# Minibinder mutations against a hydroxymethyldihydropteridine pyrophosphokinase

The target is 2-amino-4-hydroxy-6-hydroxymethyldihydropteridine pyrophosphokinase from Rhodobacterales.

Target sequence: MLLQQQNAREDLTKCLIALGSNLSNEIGASVKIVEAAIDDLSSIGLFVVETSRFFRTPAFPAGTGPDFVNAVVYCETALSAEVVLEQLHKVEERIGRTREKRWEARVIDLDLIDYDGQIMPDIATFSQWRDLPLKLQLKRAPEQIILPHPRIQDRLFVLIPLRDVASNWRHPVLECTVDEMIAAFNAEDLAEIVPYSEGGAVGQG

Starting minibinder: MSRRERYRELVRLMLEYFHSAENREEFSRFYEEIERLIEEYEREAGGEERKPVAFLKRILKYYLREFLWRVFYRGD

Modelled complex:
């Protein structure tokens, strides 16, 4: 084993990125948009080590909108968490061009879930956000990066693909695994998140 | 208006409001309006419409969670 190769690996930080889409654009349908976003990550210094399967999730209530396509990637990077977030937003702008202004129209979203298991900015601030009643979060947004993403435990459509690429990831605050977080959901919720298949094109809504 | 018609109108209004919102301010205003209307419906039903009320609250919670996930780190 060459020492240089070992040192190069030790300079990179592991991070987990969630991707989602429910609207098409000139690139194509949601699956193609997610693929394009993943392919673009190396251009911003995020080197994909593993990509989850793509999953299809219906809108709720049933029939009210197009299906979502969700995936998670495990990446390595030399960038700080703050710079990763900035770069992800640039990919969103570049890949996700649309004239639609509604908040729920998601050509592409890229979300930083975890950065080397770090609790950011500190456990007290993280806990304040995690425990803030959701209704109160309508009135403010964080002024600092908060990691892990403080809503991850509530997002089954992120947890399922996360299991594909980080099955042994342990939430640094909750001290539970991905499987343990998924176990909090009932069977009906689980059944709605299915691997994408060729015959199951993402709905145009 | 019957309770069934009232329920259907409330579902329609929720979808119309939340799908039309463009930012945090609009979403917050619609959320508060819908919350009040659900509470009024629940009060007027006197406990007789438990399943419809539970479903309305589930839709409300779903949209709140989806919105807050989407806007985290993205401003309004």
């Amino acid at each position: 084993m060459l020492l240089q190769q070992q040192n190069a690996r030790e300079d990179l930080t592991k991070c987990l990125i969630a991707l989602g889409s429910n609207l098409s654009n000139e690139i194509g349908a949601s699956v193609k948009i997610v693929e394009a976003a993943i392919d673009d990550l190396s251009s911003i210094g995020l080197f994909v080590v593993e990509t989850s399967r793509f999953f299809r999730t219906p809108a709720f209530p049933a029939g009210t909108g197009p299906d979502f396509v969700n995936a998670v990637v495990y990446c390595e990077t030399a960038l700080s968490a703050e710079v990763v977030l900035e770069q992800l937003h640039k990919v969103e702008e570049r890949i996700g061009r649309t004239r639609e202004k509604r908040w729920e129209a998601r050509v592409i979203d890229l979300d930083l879930i975890d950065y080397d298991g770090q609790i950011m900015p500190d456990i007290a601030t993280f806990s304040q956000w995690r425990d803030l009643p959701l209704k109160l979060q309508l009135k403010r947004a964080p002024e600092q990066i908060i990691l892990p993403h403080p809503r991850i435990q509530d997002r089954l459509f992120v947890l399922i693909p996360l299991r594909d690429v980080a099955s042994n990831w342990r939430h640094p605050v909750l001290e539970c695994t991905v499987d343990e977080m998924i176990a909090a959901f009932n069977a009906e919720d689980l059944a709605e998140i299915v691997p994408y298949s060729e015959g199951g094109a993402v709905g145009q809504g | 208006m019957s309770r069934r018609e009232r329920y259907r109108e409330l579902v329609r209004l929720m979808l119309e409001y939340f799908h039309s919102a463009e930012n945090r301010e609009e979403f917050s205003r619609f959320y508060e309006e819908i919350e009040r209307l659900i509470e009024e419906y629940e009060r007027e039903a006197g406990g007789e419409e438990r399943k419809p009320v539970a479903f309305l609250k589930r839709i409300l919670k779903y949209y709140l969670r989806e919105f807050l996930w989407r806007v985290f780190y993205r401003g309004d």

All structures and binding effects here are computed estimates that would need confirming by experiment.

## Step 1: Binder positions 58, 63 and 72

What Arg58 to Phe, Tyr63 to Asp and Phe72 to Met produce is much weaker predicted binding, so the starting design remains the current lead. The original helix 3 residues meet target Phe60, Trp103 and a pocket around Pro142 and Ile146, respectively. Losing the rings at 63 and 72 may cost nonpolar contact, but the variant has no reliable bound model to check.

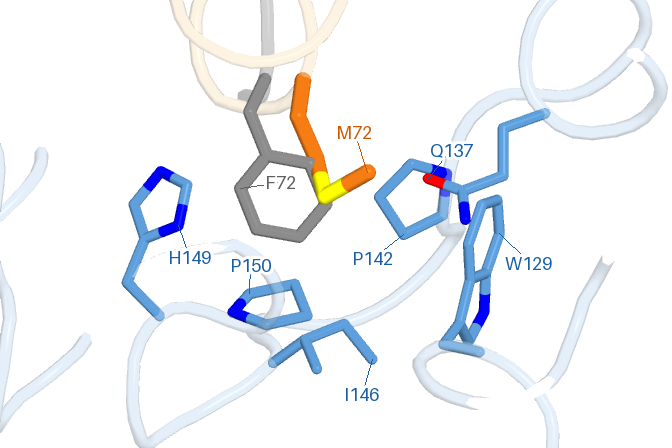
Phe72 to Met near target Pro142, Ile146 and His149, with the old side chain gray, the new one orange and target residues blue. Only one of the repeated predictions is pictured each time, with dashes for its possible hydrogen bonds; the text follows the consensus of the predictions, so the two can differ.

## Step 2: Binder positions 73 and 74

Judged against the current lead, the variant with Tyr73 to Glu and Arg74 to Gly has a looser predicted hold and is dropped. In the binder's tail, Glu73 gives up tyrosine's contacts with target Leu85 and Ile146 and sits near acidic Asp109 and Asp111. Gly74 loses arginine's salt bridges to target Glu92 and Asp111. The added negative charge and lost positive charge probably suit this acidic patch poorly.

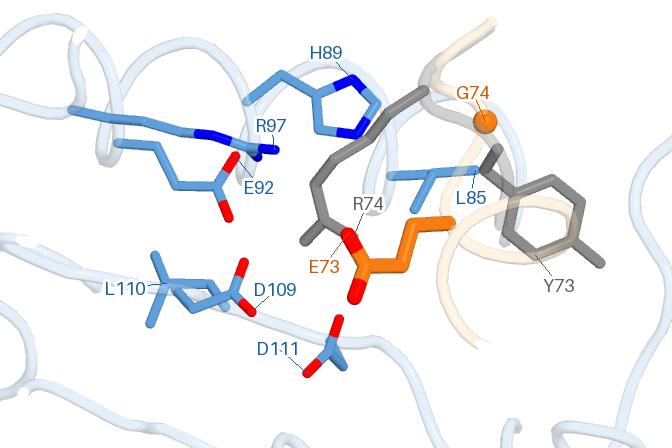
Tyr73 to Glu and Arg74 to Gly near target Leu85, Glu92, Asp109 and Asp111.

## Step 3: Binder positions 69 and 70

For Trp69 to Leu with Arg70 to Tyr, predicted binding heads sharply downward, and the current lead stays. Trp69 ordinarily hydrogen-bonds to target Asp111 and nestles among Ile113, His149 and Arg155, while binder Arg70 pairs with target Asp109. Leucine is smaller than tryptophan and cannot donate that bond. This is a plausible cause, though the variant's placement is too uncertain to tell.

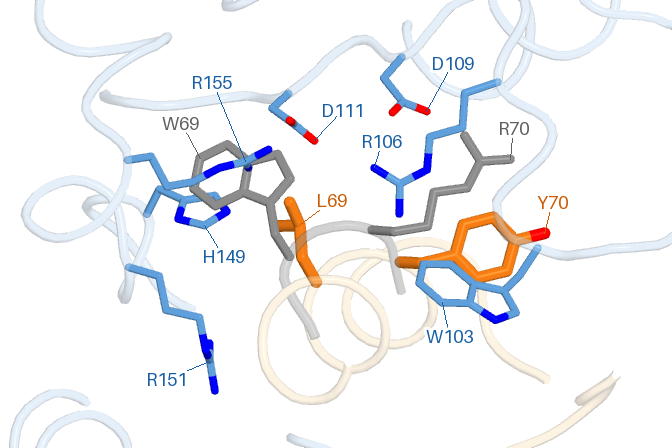
Trp69 to Leu and Arg70 to Tyr near target Trp103, Asp109, Asp111 and His149.

## Step 4: Binder positions 19 and 73

What His19 to Arg and Tyr73 to Gln produce is tighter predicted binding, and this variant becomes the current lead. Arg19, in helix 1, adds a salt bridge to target Glu104 and hydrogen bonds to Arg102 and the Thr64 backbone. Gln73 stays against target Leu85, trades a backbone bond at Ile146 for one at Leu112, and bonds to His89 through its own backbone. Either set of new polar contacts could explain the gain.

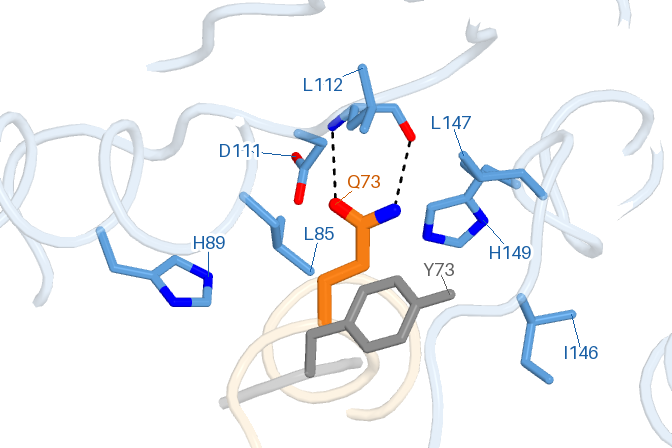
Tyr73 to Gln near target Leu85, His89, Leu112 and Ile146.

## Step 5: Binder positions 64 and 66

Against the current lead, Leu64 to Phe with Glu66 to Ile gives a looser modelled hold and is set aside. Phe64 touches target Leu134 and Leu138 just as leucine does. Ile66 reaches target Phe68 but forfeits glutamate's contact with Trp103 and salt bridge to Arg155. A nonpolar side chain seems a poor exchange for that charge pair.

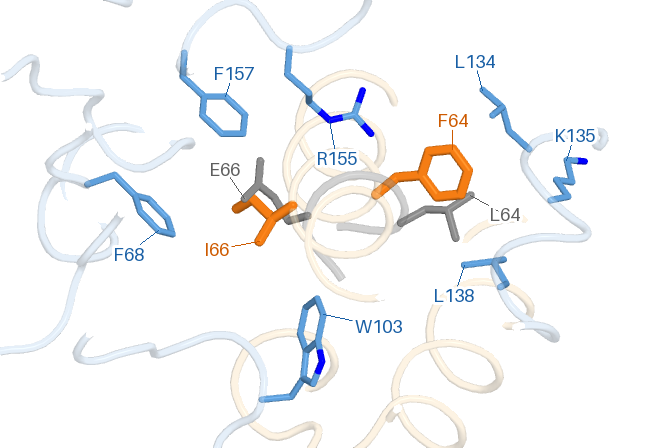
Leu64 to Phe and Glu66 to Ile near target Phe68, Leu134, Leu138 and Arg155.

## Step 6: Binder positions 58, 68 and 70

With Arg58 to Lys, Leu68 to Met and Arg70 to Tyr, predicted binding shows no clear movement, so the current lead stands. Lys58 still meets target Phe60, and Met68 keeps Leu134, Gln137 and Leu138, as befits conservative swaps. Tyr70 retains contact with target Trp103. It loses the salt bridge to target Asp109 but removes a positive charge beside Arg106, effects that may offset each other.

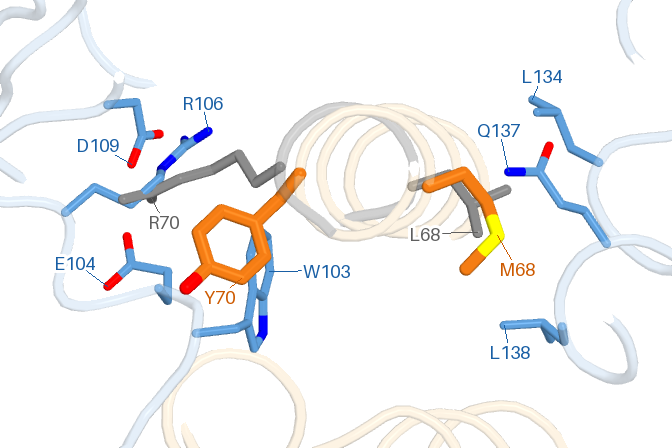
Arg70 to Tyr and Leu68 to Met near target Trp103, Arg106, Asp109 and Leu138.

## Step 7: Binder positions 18 and 67

Phe18 to Gln and Phe67 to Val produce weaker predicted binding and are not kept. Phe67 spans target Trp103 and Leu138, whereas the short valine only grazes Leu138. The backbone hydrogen bonds from binder positions 18 and 21 to target Trp103 also disappear. A looser grip on that target loop may be the cost, with either mutation responsible.

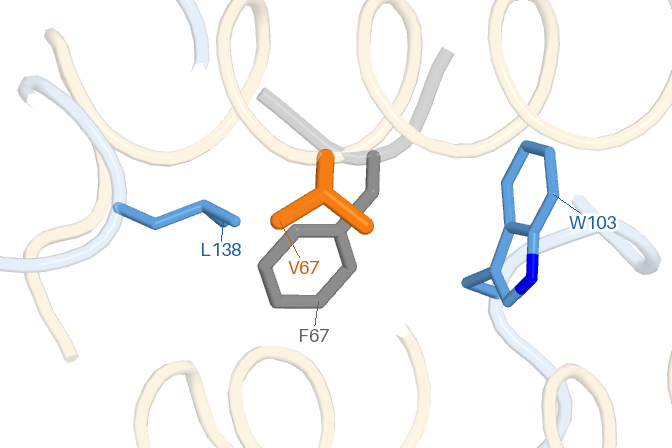
Phe67 to Val near target Trp103 and Leu138.

## Step 8: Binder positions 67, 70 and 73

Judged against the current lead, the variant with Phe67 to Tyr, Arg70 to Lys and Gln73 to Tyr has a far looser predicted hold and is discarded. Tyr67 preserves phenylalanine's contacts. Lys70 still pairs with target Asp109 but lacks arginine's backbone bonds to Glu104 and Arg106. Tyr73 returns to target Ile146, giving up His89 and Leu112. The lost hydrogen bonds may contribute, although the effects cannot be separated.

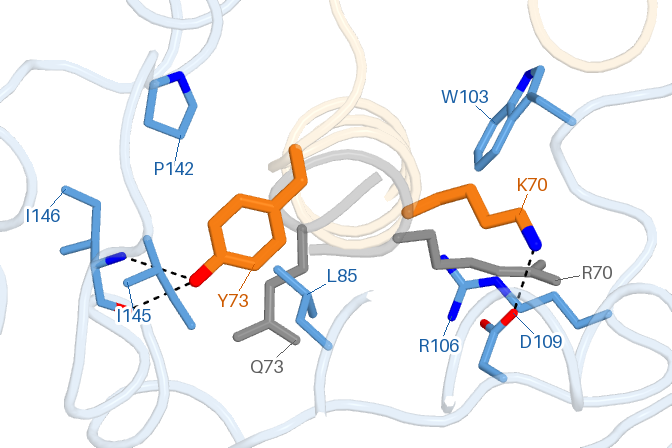
Gln73 to Tyr and Arg70 to Lys near target Leu85, Arg106, Asp109 and Ile146.

## Step 9: Binder positions 15 and 67

For Leu15 to Asp with Phe67 to Lys, predicted binding stays roughly level, and the current lead is unchanged. Asp15 largely withdraws from target Thr64, while Lys67 leaves Trp103 and only brushes Leu138. New hydrogen bonds from binder Arg24 to the backbone of target Leu138 and Lys139 might compensate, but they also appear in step 7. The contacts do not really explain this tolerance.

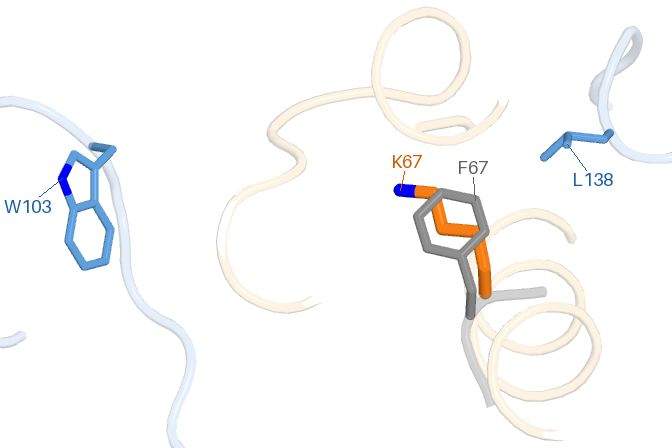
Phe67 to Lys near target Trp103 and Leu138.

## Step 10: Binder positions 64, 67 and 74

What Leu64 to Tyr, Phe67 to Met and Arg74 to Lys produce is weaker computed binding, so none is carried forward. Tyr64 adds bonds to the backbone of target Leu134 and Lys135, and Met67 keeps Trp103 and Leu138. Lys74 preserves the salt bridges but loses contact with target His89. Binder Arg24 meanwhile releases the backbone of target Gln137 and Arg140, suggesting that similar side chains can still disturb the fit nearby.

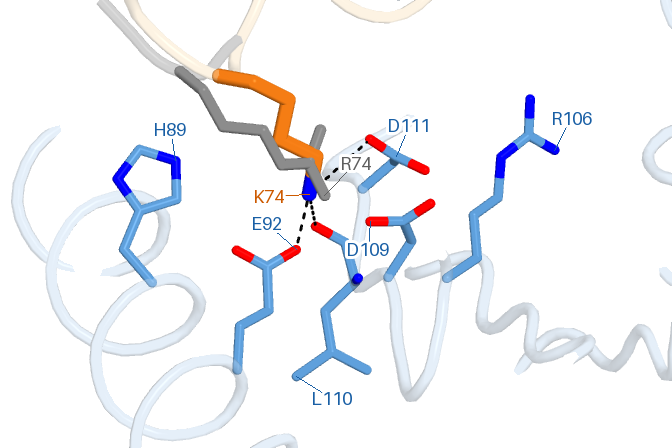
Arg74 to Lys near target His89, Glu92, Leu110 and Asp111.

## Step 11: Binder positions 58 and 62

Compared with the current lead, Arg58 to Glu with Tyr62 to Ile has a looser predicted hold and is dropped. Both original residues lie against target Phe60. Ile62 stays there, but Glu58 makes no lasting contact, and binder Phe55 also leaves that ring. Target Phe60 may prefer the long, positive and aromatic side chains that surrounded it.

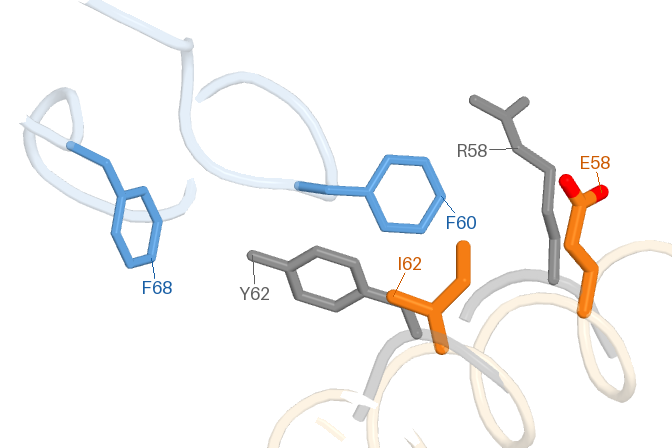
Tyr62 to Ile and Arg58 to Glu near target Phe60 and Phe68.

## Step 12: Binder positions 24 and 64

With Arg24 to Leu and Leu64 to Asp, predicted binding falls steeply, leaving the current lead in place. Leu24, in helix 2, keeps arginine's close contacts but cannot donate its hydrogen bonds to the backbone of target Gln137 and Arg140. Asp64 loses target Leu138 and puts a charge against Leu134. Both mutations look chemically mismatched to their surroundings.

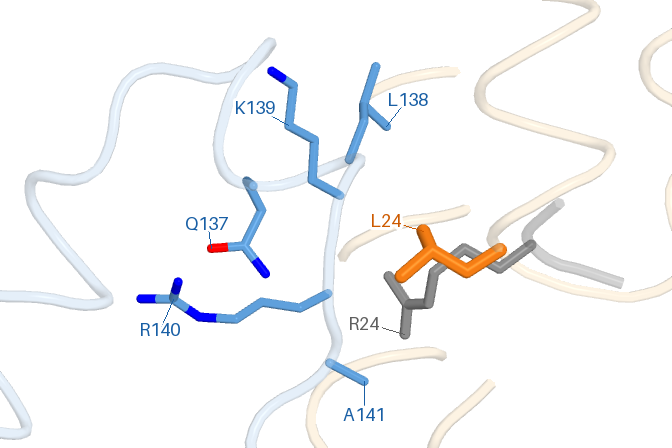
Arg24 to Leu near target Gln137, Leu138 and Arg140.

## Step 13: Binder positions 64, 66 and 70

Leu64 to Met, Glu66 to Phe and Arg70 to Trp produce weaker predicted binding and are not adopted. Met64 keeps leucine's contacts and adds target Lys135. Phe66, like the earlier isoleucine, trades the salt bridge with target Arg155 for contact with Phe68. Trp70 loses target Trp103 and only skims Arg106 and Asp109. The large rings apparently fail to replace the polar interactions they remove.

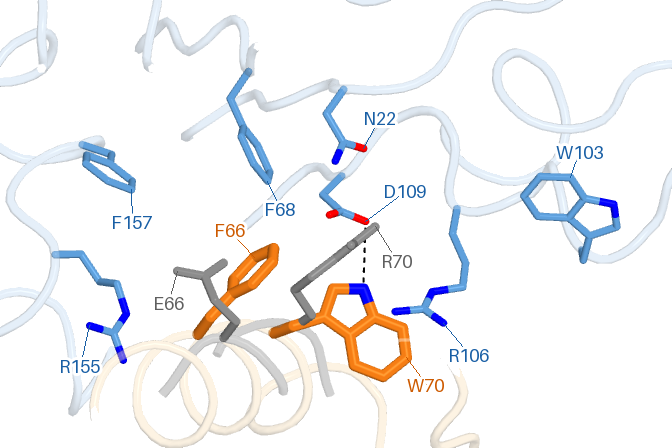
Arg70 to Trp and Glu66 to Phe near target Phe68, Trp103, Arg106 and Arg155.

## Step 14: Binder positions 24 and 74

Against the current lead, the variant with Arg24 to Lys and Arg74 to Leu has a looser expected hold and is set aside. Lys24 maintains the backbone bonds to target Gln137 and Arg140. Leu74 shifts toward target Leu85, Pro142 and Ile145, abandoning the Glu92 and Asp111 salt bridges and the Leu110 backbone bond. That polar network seems the likelier loss.

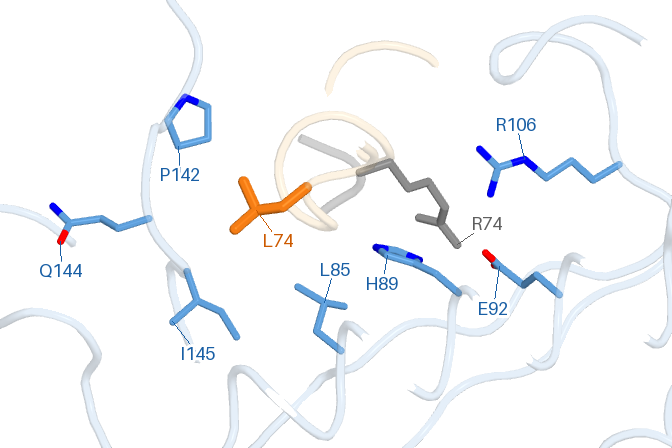
Arg74 to Leu near target Leu85, Glu92, Pro142 and Ile145.

## Step 15: Binder positions 67 and 73

For Phe67 to Leu with Gln73 to Tyr, the predicted direction of binding is sharply downward, and the current lead stays. Leu67 keeps target Leu138 but loses Trp103, as do binder Tyr63 and Glu66. Tyr73 again bonds to target Ile146 instead of Leu112. Since lysine at 67 also loses that tryptophan contact without a clear penalty, suspicion falls on the tyrosine shared with step 8.

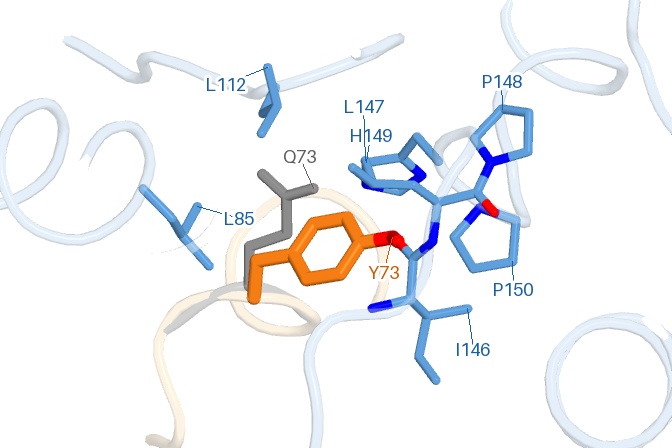
Gln73 to Tyr near target Leu85, Leu112, Ile146 and His149.

## Step 16: Binder positions 68 and 76

What Leu68 to Lys and Asp76 to Ser produce is much weaker predicted binding, so neither is kept. The binder's last residue, 76, has no persistent target contact in either form. Lys68 loses target Leu138 and brings a positive charge near Arg151. Repulsion and poorer nonpolar contact probably account for the drop, consistent with methionine being tolerated here in step 6.

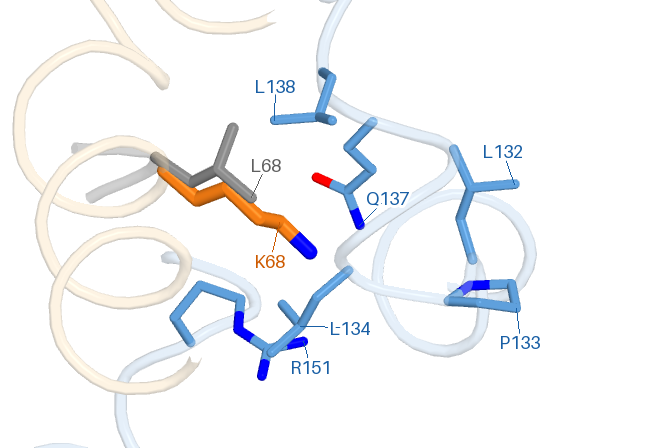
Leu68 to Lys near target Leu134, Gln137, Leu138 and Arg151.

## Step 17: Binder positions 25, 62 and 70

Judged against the current lead, the variant with Glu25 to Ala, Tyr62 to His and Arg70 to Tyr has a firmer predicted hold and becomes the new lead. Position 25 stays clear of the target, and His62 keeps a ring against target Phe60. Tyr70 rests against target Trp103 and Arg106, giving up the Asp109 salt bridge but relieving like-charge crowding. Alanine may also stabilize helix 2. Tyr70 brings no net gain in step 6's combination, so it cannot take the credit alone.

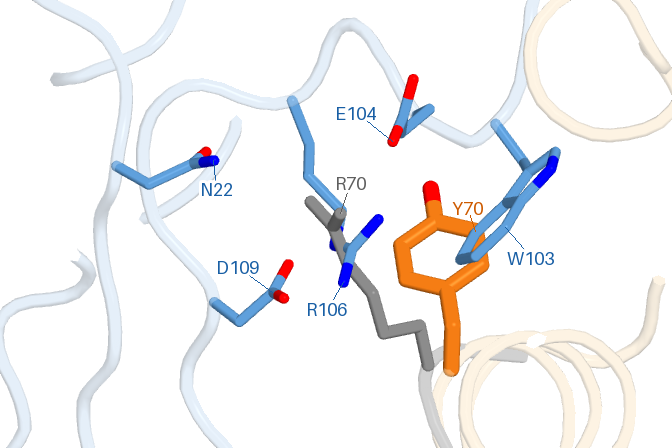
Arg70 to Tyr near target Trp103, Arg106 and Asp109.

## The final design

The best design overall carries His19 to Arg and Tyr73 to Gln from step 4, plus Glu25 to Ala, Tyr62 to His and Arg70 to Tyr from step 17. It is predicted to bind far better than the starting design, with a confidently modelled interface.

Final sequence: MSRRERYRELVRLMLEYFRSAENRAEFSRFYEEIERLIEEYEREAGGEERKPVAFLKRILKHYLREFLWYVFQRGD

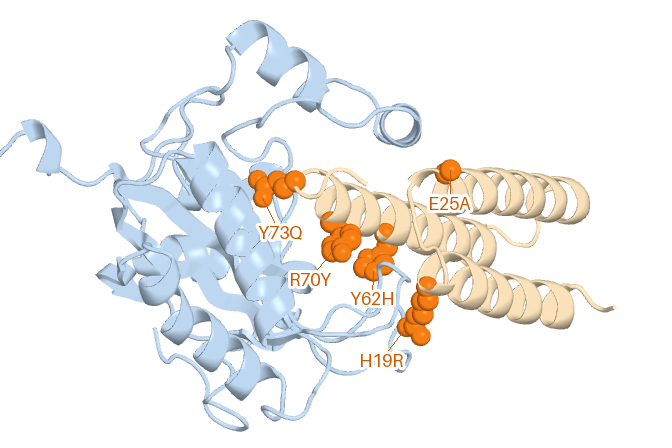
The final complex, with the target pale blue, the binder pale orange and side chains that differ from the start as orange spheres.

## What this target wants from a binder

No mutation is tested alone, so these preferences are inferred from combinations. The predictions favor an interface centered on helix 3 and its tail. Binder Trp69 and Phe72 supply large rings around target His149, and leucines at 64 and 68 cover target Leu134 and Leu138, with methionine apparently acceptable at 68. Binder Tyr63, Phe67 and Tyr70 meet target Trp103, though position 67 tolerates lysine in one setting. Beside target Phe60, the favored binder residues are arginine or lysine at 58 and a ring at 62.

Around this core, the predictions favor specific polar pairings of binder with target: Arg19 with Glu104, Arg24 with the Gln137 and Arg140 backbone, Glu66 with Arg155, Gln73 with the Leu112 backbone, and Arg74 with Glu92 and Asp111.

They disfavor charge at binder positions 64 and 68, acidic residues at 58 and 73, a return to tyrosine at 73, smaller side chains at 69 and 72, and nonpolar replacements for the charged residues at 24, 66 and 74.